Engineer: The target is a transferase from Streptomyces sp. NBC_00210, or possibly one domain of it: MIGRPDGPSPDGGITVGTRTALGDHLVAEGGGGLAIGADVTLGDAVTITTSTHEHRTPGRPWTAAPVYIATGVVVGDGATIVGPVRIGAGATIAPDAVVTRSVASGETSKGIFG

The starting nanobody, numbered sequentially, is: QVQLVETGGGLVQAGGSLRLSCAASGRTFSINVMAWFRQAPGTEREFVALILRTGVAVYADSVKGRFVISRDNDKNMAYLQMNSLKSEDTAIYYCGARLGKRFTFSYEDSFVDYWGQGTQVTVSS

Predicted complex (target, then binder):
């Protein structure tokens, strides 16, 4: 995992608050910034990405896409979180959901597609 | 049964760098988490960094941006690269290991199953 020296989560990498449960097979990178609050539950096989490549740019340079997960969030097994997003306090991410937009405090994101 | 041995401690000037190593032996295939904690005289042992077998690294706020944790699963080694050292980084640094899968993170060391004996790092001004 690689932290960046400048940006939301510089070269320090990922930070995690106390009492946060980390599930098995967590895949996360903090290059673009990843901060996980206290009392969060990350289920098994959760994936979190904090960088992206601009599709229109030759050479495909990456861009920071920070992820912030506030206190008390529950992330279901198999969920994928693709920054940039903020997941508000007490929100719930359904199992296997793909989250690409911020989630308000207390809300449930199911990765529903219309 | 897991044994951990830290090396690389020493005396360094403020602003300098050190690299700590932790060699694990025994039932190393069960080690999910390798971690570094530190303890200065008169204080509680405090979390510095951890790294999962998958390579996911987590840092305390006080060292983020200055310290880099890494591991080599084939050699059963963990490393802590400490850059831009400050006098407040002076402490005994302990390598810890946790077996098994899921764990609940705490700045306290309750998730650690096995400890090394520690290595002294002293940062002079």
């Amino acid at each position: 995992m690689i932290g960046r020296p400048d940006g939301p989560s510089p070269d320090g990498g990922i930070t995690v608050g106390t009492r946060t449960a980390l599930g098995d097979h967590l895949v996360a990178e903090g290059g673009g910034g990843l901060a996980i609050g206290a009392d969060v539950t990350l289920g098994d096989a959760v994936t979190i990405t904090t960088s992206t490549h601009e599709h229109r740019t030759p050479g495909r340079p990456w861009t920071a896409a920070p992820v912030y997960i506030a206190t008390g969030v529950v992330v279901g097994d198999g969920a994928t979180i693709v920054g940039p997003v903020r997941i508000g306090a007490g929100a719930t991410i359904a199992p296997d959901a793909v989250v690409t937009r911020s989630v308000a405090s207390g809300e449930t994101s199911k990765g529903i597609f219309g | 049964q897991v044994q951990l041995v830290e090396t690389g401690g020493g005396l360094v000037q403020a602003g300098g760098s050190l690299r700590l190593s932790c060699a694990a032996s025994g039932r190393t295939f069960s080690i999910n988490v390798m971690a570094w904690f530190r303890q200065a005289p008169g204080t509680e042992r405090e979390f510095v960094a951890l790294i999962l077998r998958t390579g996911v690294a987590v840092y305390a706020d006080s060292v983020k941006g200055r310290f880099v944790i890494s591991r080599d699963n084939d050699k059963n080694m963990a490393y802590l690269q400490m850059n831009s050292l400050k006098s407040e980084d002076t402490a005994i640094y302990y390598c810890g290991a946790r077996l098994g899968k899921r764990f609940t993170f705490s700045y306290e060391d309750s998730f650690v199953d096995y400890w090394g004996q520690g290595t002294q790092v002293t940062v002079s001004s």

Analyst: Every structure and every change in binding here is computed, with no measurement to confirm it.

Engineer: What does Y59W+F103Y do? The binder's Tyr59, in CDR2, grazes target Gly12, Ile14 and Thr15. Phe103, in CDR3, lies against target Leu22 and shares a backbone hydrogen bond with it.

Analyst: It is predicted to weaken binding greatly, so the starting design remains the parent. No reliable placement emerges. A hydroxyl may be unwelcome beside the nonpolar leucine, or tryptophan may be too bulky.

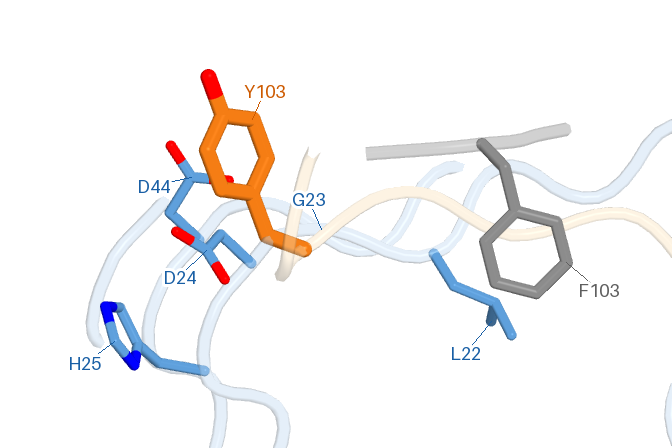
F103Y overlaid on the parent's pose near target Leu22 to His25, with the old side chain gray, the new one orange and target residues blue. Throughout, dashed lines are the polar contacts of just the one model drawn; the description keeps to bonds found in a majority of the models.

Engineer: And F103I+F105Y? Phe103 meets Leu22, while its CDR3 neighbor Phe105 covers target Val16 and Gly17 and pairs its backbone with Arg19 and Thr20.

Analyst: Binding is predicted to weaken sharply, and the arrangement is uncertain. Both new residues keep their backbone bonding groups, so side-chain fit is the likelier problem. Isoleucine branches near the backbone, and tyrosine adds a polar tip.

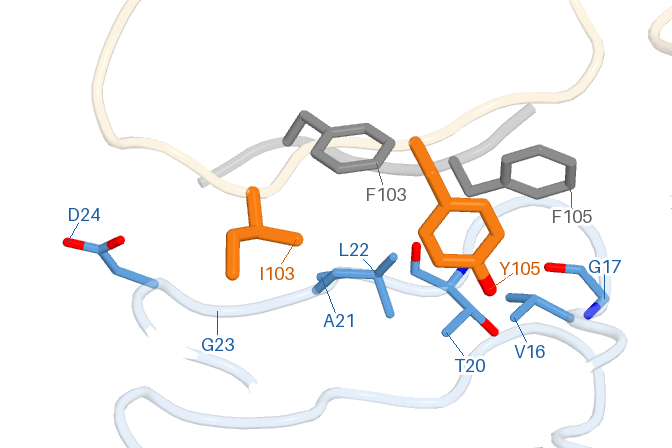
F103I and F105Y overlaid on the parent's pose, with target Val16, Gly17 and Leu22.

Engineer: What about A57G+Y59R+T104H+Y107F? In CDR2, Ala57 and Tyr59 brush target Ile14. In CDR3, Thr104 rests against target Arg19, and Tyr107 hydrogen-bonds to Val16's backbone.

Analyst: This is predicted to weaken binding severely, with no trustworthy complex to inspect. Phenylalanine lacks the hydroxyl that probably makes Tyr107's bond, though any of the four edits could contribute.

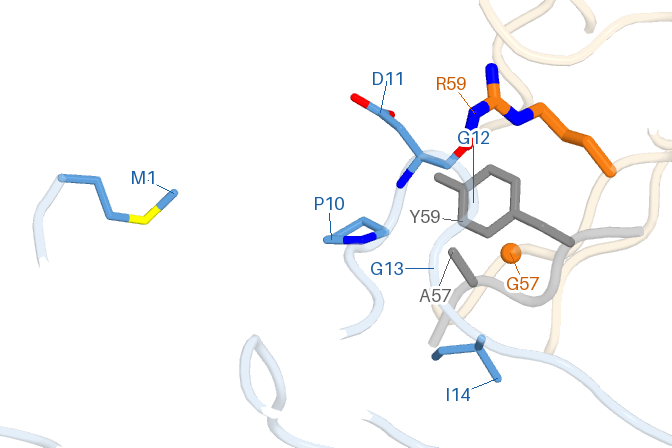
A57G and Y59R beside target Met1 and Pro10 to Ile14.

Engineer: How does F105Y+S110D fare? Phe105 sits over target Val16 and Gly17, and Ser110, in CDR3, has no lasting contact.

Analyst: It is predicted to weaken binding by a wide margin, and the placement is unclear. Both designs with F105Y have lost, hinting that this spot has no use for a hydroxyl. The new aspartate could also disturb the loop.

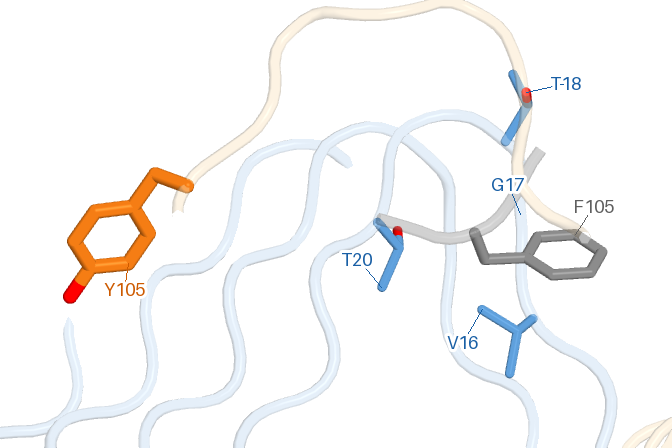
F105Y overlaid on the parent's pose, with target Val16, Gly17, Thr18 and Thr20.

Engineer: Take G55Y+F103K. Gly55, in CDR2, makes no regular contact, and Phe103 leans on target Leu22.

Analyst: The pair is predicted to weaken binding heavily and yields no dependable structure. Lysine would bring a charge to a hydrophobic contact, and replacing glycine may strain CDR2.

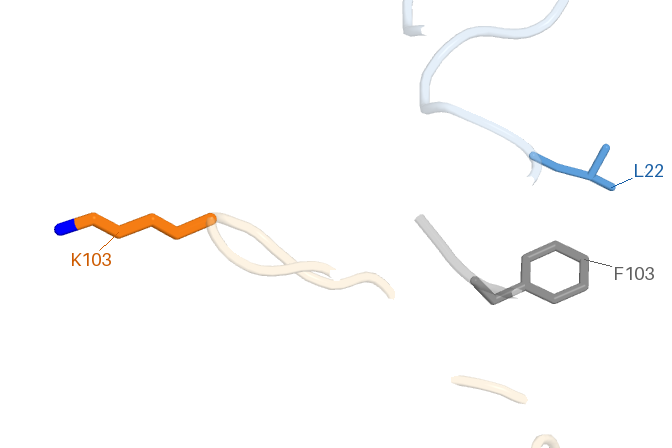
F103K overlaid on the parent's pose beside target Leu22.

Engineer: What happens with Y59G+R102N? Tyr59 skims target Gly12, Ile14 and Thr15. Arg102, in CDR3, touches target Gly23 and forms a salt bridge with Asp44.

Analyst: That is predicted to weaken binding, and the nanobody's position is unresolved. Neutral asparagine cannot form the salt bridge and may be too short to reach Asp44, but stripping the side chain from 59 could matter too.

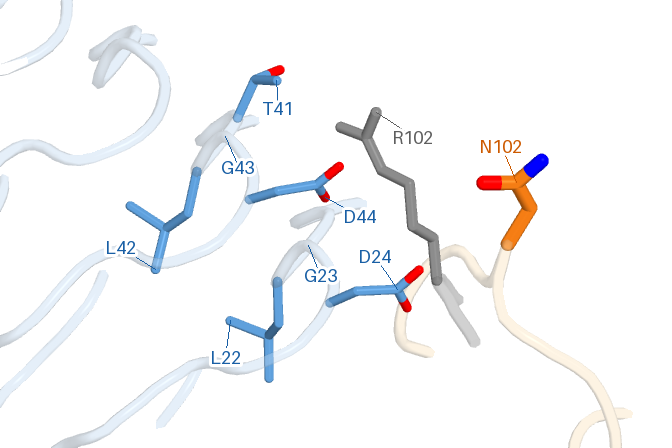
R102N with target Leu22, Gly23, Asp24 and Asp44.

Engineer: And L52Q+Y59L+F103Y+Y107W? Leu52, in CDR2, touches target Leu26, and Tyr59 grazes Ile14. Phe103 meets Leu22, and Tyr107 bonds to Val16's backbone.

Analyst: Together they are predicted to weaken binding markedly. With no credible complex, I can only suggest that two hydrophobic contacts become more polar while Tyr107's hydroxyl disappears.

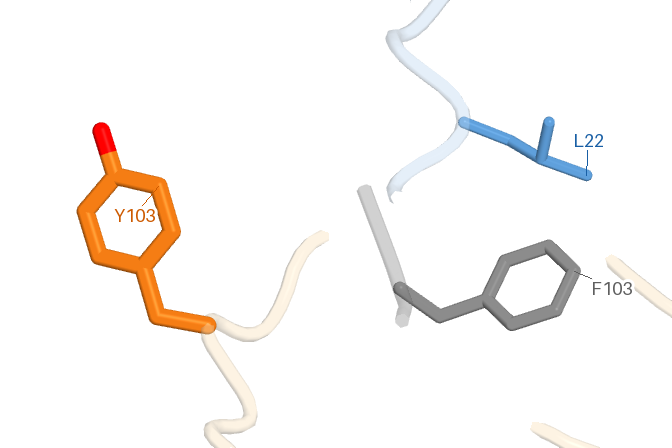
F103Y overlaid on the parent's pose next to target Leu22.

Engineer: What of T54V+V56L+Y59F+Y107H? In CDR2, Thr54 hydrogen-bonds to target Leu26's backbone, Val56 lies against Leu26, Val27 and Ala28, and Tyr59 brushes Ile14. Tyr107 reaches Val16's backbone.

Analyst: These are predicted to weaken binding substantially, leaving the geometry in doubt. Valine has no hydroxyl, and histidine is shorter than tyrosine, so both hydrogen bonds may go. Their separate importance is unknown.

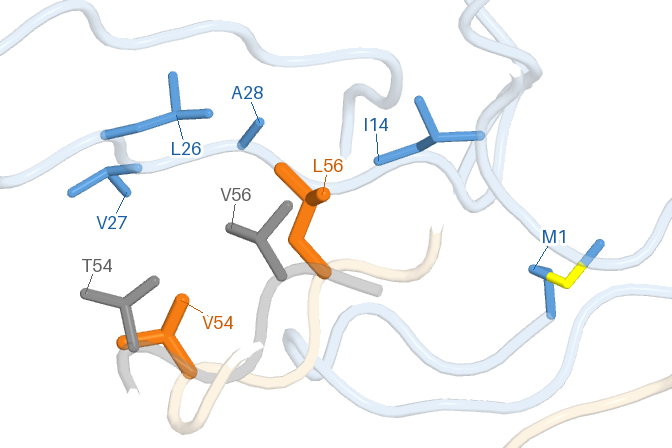
T54V and V56L near target Ile14, Leu26, Val27 and Ala28.

Engineer: How about T54G+Y59N+R102H+T104I? Thr54 bonds to target Leu26, Tyr59 brushes Ile14, Arg102 pairs with Asp44, and Thr104 touches Arg19.

Analyst: This is predicted to strengthen binding, and it becomes the parent with all four edits. His102 nestles against target Asp24, hydrogen-bonding to its backbone and side chain as well as to Asp44. Ile104 keeps Arg19 and adds Ala21. The compact histidine probably suits the two acids, while isoleucine offers more nonpolar surface to alanine and the arginine's stem.

Gly54 lets go of the target, so Thr54's bond appears dispensable, and Asn59 only grazes Ile14. Binder Leu52, Val58 and Phe103 also lose their packing with Leu26, Val16 and Leu22, respectively. The CDR3 gains may outweigh these losses, but no edit is isolated.

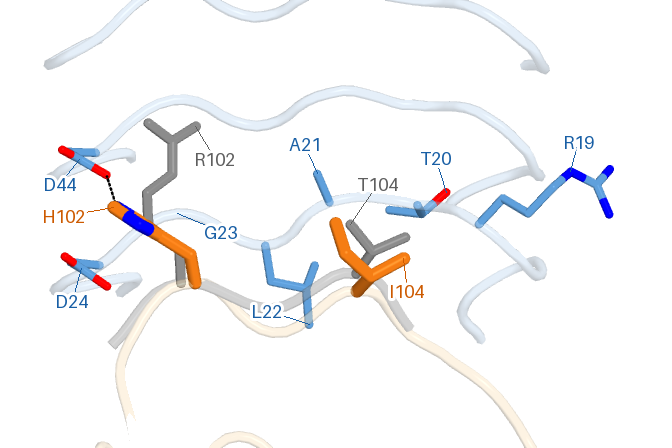
R102H and T104I with target Arg19, Ala21, Asp24 and Asp44.

Engineer: On that parent, what does A57Y+V58Y do? Ala57 just reaches target Ile14, and Val58 rests against it.

Analyst: It is predicted to weaken binding drastically, with no convincing placement. Two adjacent large rings may crowd this target loop, though that doesn't show that either position alone rejects one.

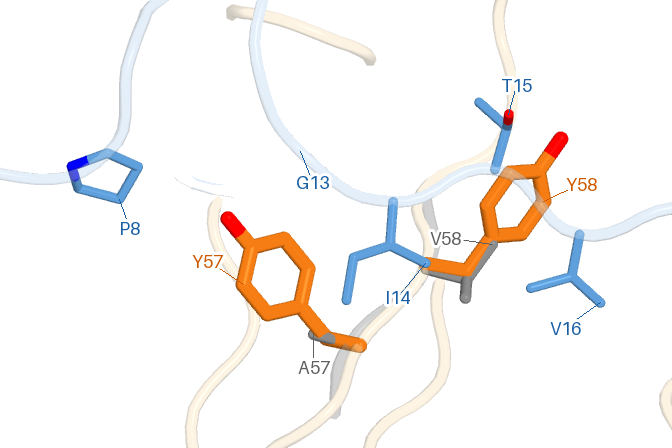
A57Y and V58Y overlaid on the parent's pose, with target Gly13 to Val16.

Engineer: And F103Y+F105D? Phe103 keeps its backbone bond to target Leu22. Phe105 now lies against Val16 and Leu22, still pairing with Arg19 and Thr20.

Analyst: Binding is predicted to weaken greatly, and the complex is ill-defined. Aspartate would put a charge between two hydrophobic side chains, which is usually costly. F103Y has also appeared only in losing designs.

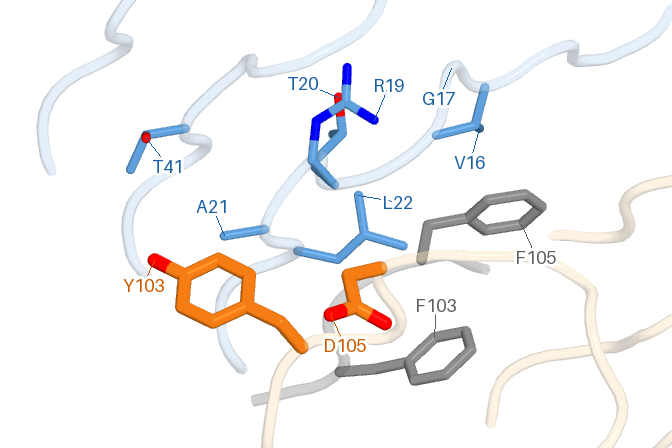
F103Y and F105D overlaid on the parent's pose near target Val16, Thr20 and Leu22.

Engineer: What about V56Y+H102T? Val56 touches target Leu26, and His102 bonds to Asp24 and Asp44.

Analyst: This is predicted to weaken binding, and the nanobody sits differently. Tyr56 lies against target Val16 and Leu22 and hydrogen-bonds to Thr20's backbone, while Thr102 meets Glu29. Tyr56 takes the patch Phe105 occupies in the parent, and the new contacts apparently don't repay the loss of histidine's network.

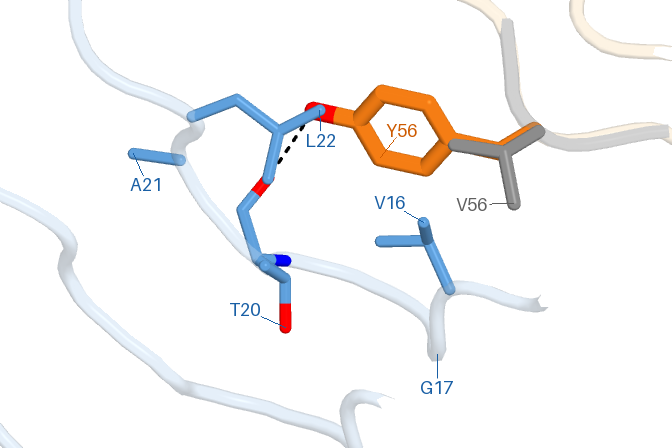
V56Y with the parent overlaid on the new pose, beside target Val16, Thr20 and Leu22.

Engineer: Consider K101N+H102R+F103L+I104V, all in CDR3. Lys101 touches target Asp24, His102 bonds to Asp24 and Asp44, Phe103 pairs with Leu22, and Ile104 covers Arg19 and Ala21.

Analyst: The set is predicted to weaken binding steeply and gives no reliable arrangement. It removes the positive charge at 101, replaces the histidine and shrinks two hydrophobic side chains, perhaps loosening the whole stretch.

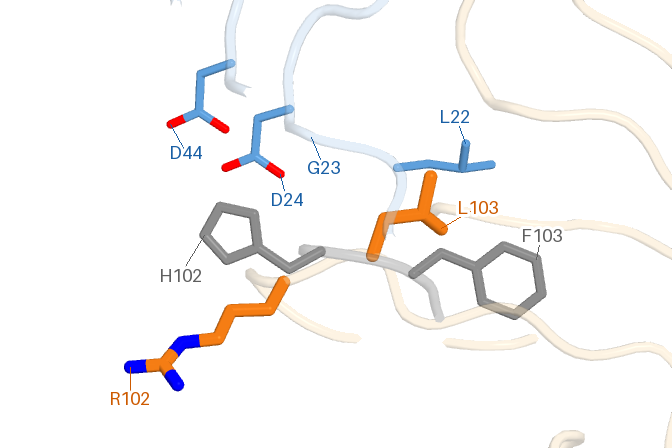
H102R and F103L overlaid on the parent's pose, with target Leu22, Asp24 and Asp44.

Engineer: And N32K+H102R? Asn32, in CDR1, has no persistent contact, while His102 links target Asp24 and Asp44.

Analyst: That is predicted to weaken binding. Lys32 forms a salt bridge with Asp24, and binder Val58 and Phe103 regain their packing with Val16 and Leu22. But Arg102 merely brushes target Ala21. Histidine's hydrogen bonds seem worth more here than added positive charge.

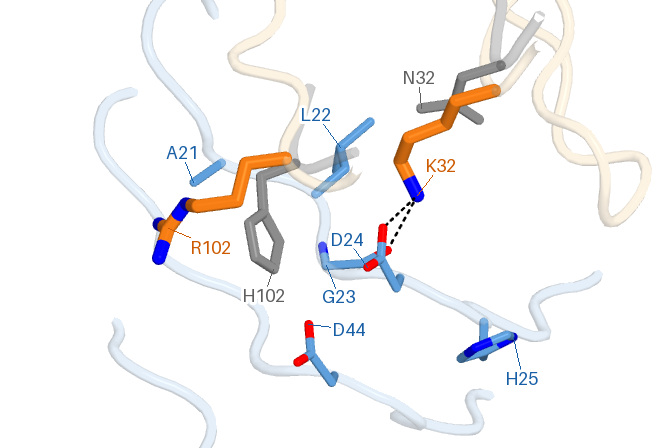
N32K and H102R near target Ala21, Asp24 and Asp44.

Engineer: What does K101R+F105L give? Lys101 rests against target Asp24, and Phe105 against Val16 and Leu22.

Analyst: It is predicted to weaken binding considerably, and the placement is doubtful. Arginine preserves the charge, so I suspect the leucine, which is hydrophobic but may not fill the space of a flat ring.

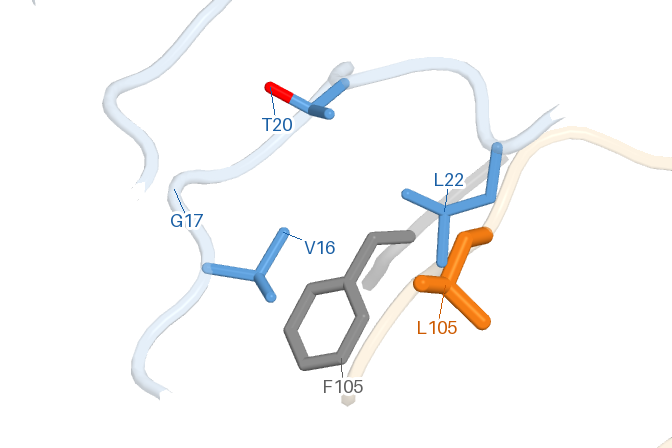
F105L overlaid on the parent's pose, with target Val16, Gly17, Thr20 and Leu22.

Engineer: What does A57F+K101R give? Ala57 grazes target Ile14, and Lys101 rests against Asp24.

Analyst: It is predicted to strengthen binding greatly, and both edits carry into the new parent. Phe57 spreads over target Asp11, Gly12 and Gly13 and forms a backbone hydrogen bond with Ile14. Arg101 stays against Asp24. Elsewhere, binder Leu52 gains Leu22, Val56 gains Ile14, and Asn59 hydrogen-bonds to Asp11.

Glycines leave the backbone exposed, so a flat ring can plausibly lie close and settle CDR2. The contacts point to Phe57, although arginine may help. Its presence here also makes F105L the likelier cause of the previous loss.

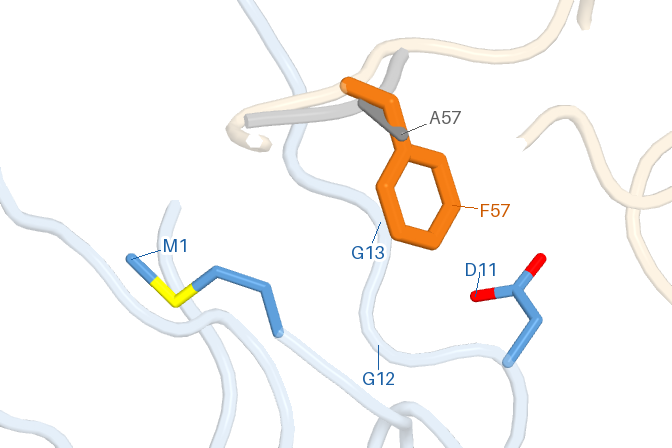
A57F with target Met1, Asp11, Gly12 and Gly13.

Engineer: And F57L+F103M+I104Y+F105H? Phe57 covers target Asp11 to Gly13, Phe103 meets Leu22, Ile104 touches Arg19 and Ala21, and Phe105 lies against Val16 and Leu22.

Analyst: This is predicted to weaken binding severely, with no dependable complex, so the parent stays. Three phenylalanines give way to smaller or more polar residues while 104 grows, probably spoiling the fit in both loops.

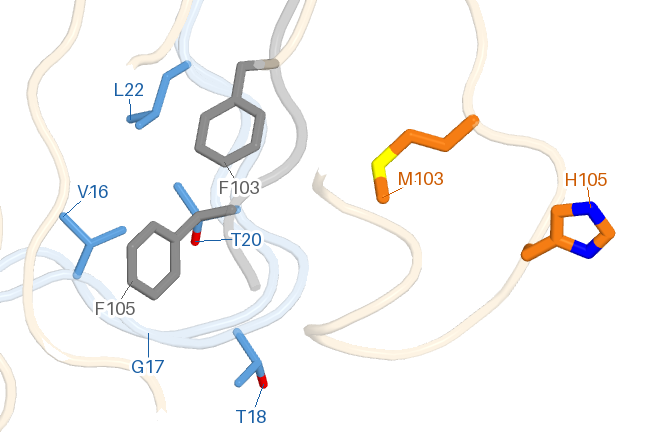
F103M and F105H overlaid on the parent's pose near target Val16, Thr20 and Leu22.

Engineer: Which design is best overall, and what does this target want?

Analyst: The best carries T54G+A57F+Y59N+K101R+R102H+T104I. It is predicted to bind much more strongly than the start, with moderate confidence in its interface. Its sequence is: QVQLVETGGGLVQAGGSLRLSCAASGRTFSINVMAWFRQAPGTEREFVALILRGGVFVNADSVKGRFVISRDNDKNMAYLQMNSLKSEDTAIYYCGARLGRHFIFSYEDSFVDYWGQGTQVTVSS

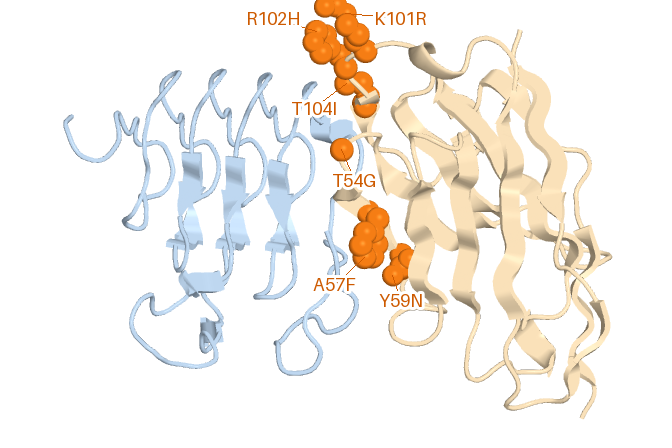
The whole final complex, with the target pale blue, the binder pale orange and side chains that differ from the start as orange spheres.

Analyst: The predictions favor a CDR3 whose backbone pairs with target Arg19, Thr20 and Leu22, with phenylalanines at binder 103 and 105 against the hydrophobic Leu22 and Val16. They favor histidine at 102 to link target Asp24 and Asp44, a long basic residue at 101 beside Asp24, isoleucine at 104 over Arg19 and Ala21, and tyrosine at 107 to reach Val16's backbone.

In CDR2, they favor phenylalanine at 57 over the target's Asp11 to Gly13 loop, a small polar partner for Asp11 at 59, and aliphatic side chains at 52, 56 and 58 against Leu22, Ile14, Leu26 and Ala28.

They argue against replacing Phe103, Phe105 or Tyr107, giving up His102, or putting tyrosine at 56 or at both 57 and 58. Every design combines several edits, so these preferences are inferred from patterns and no single edit's effect is established.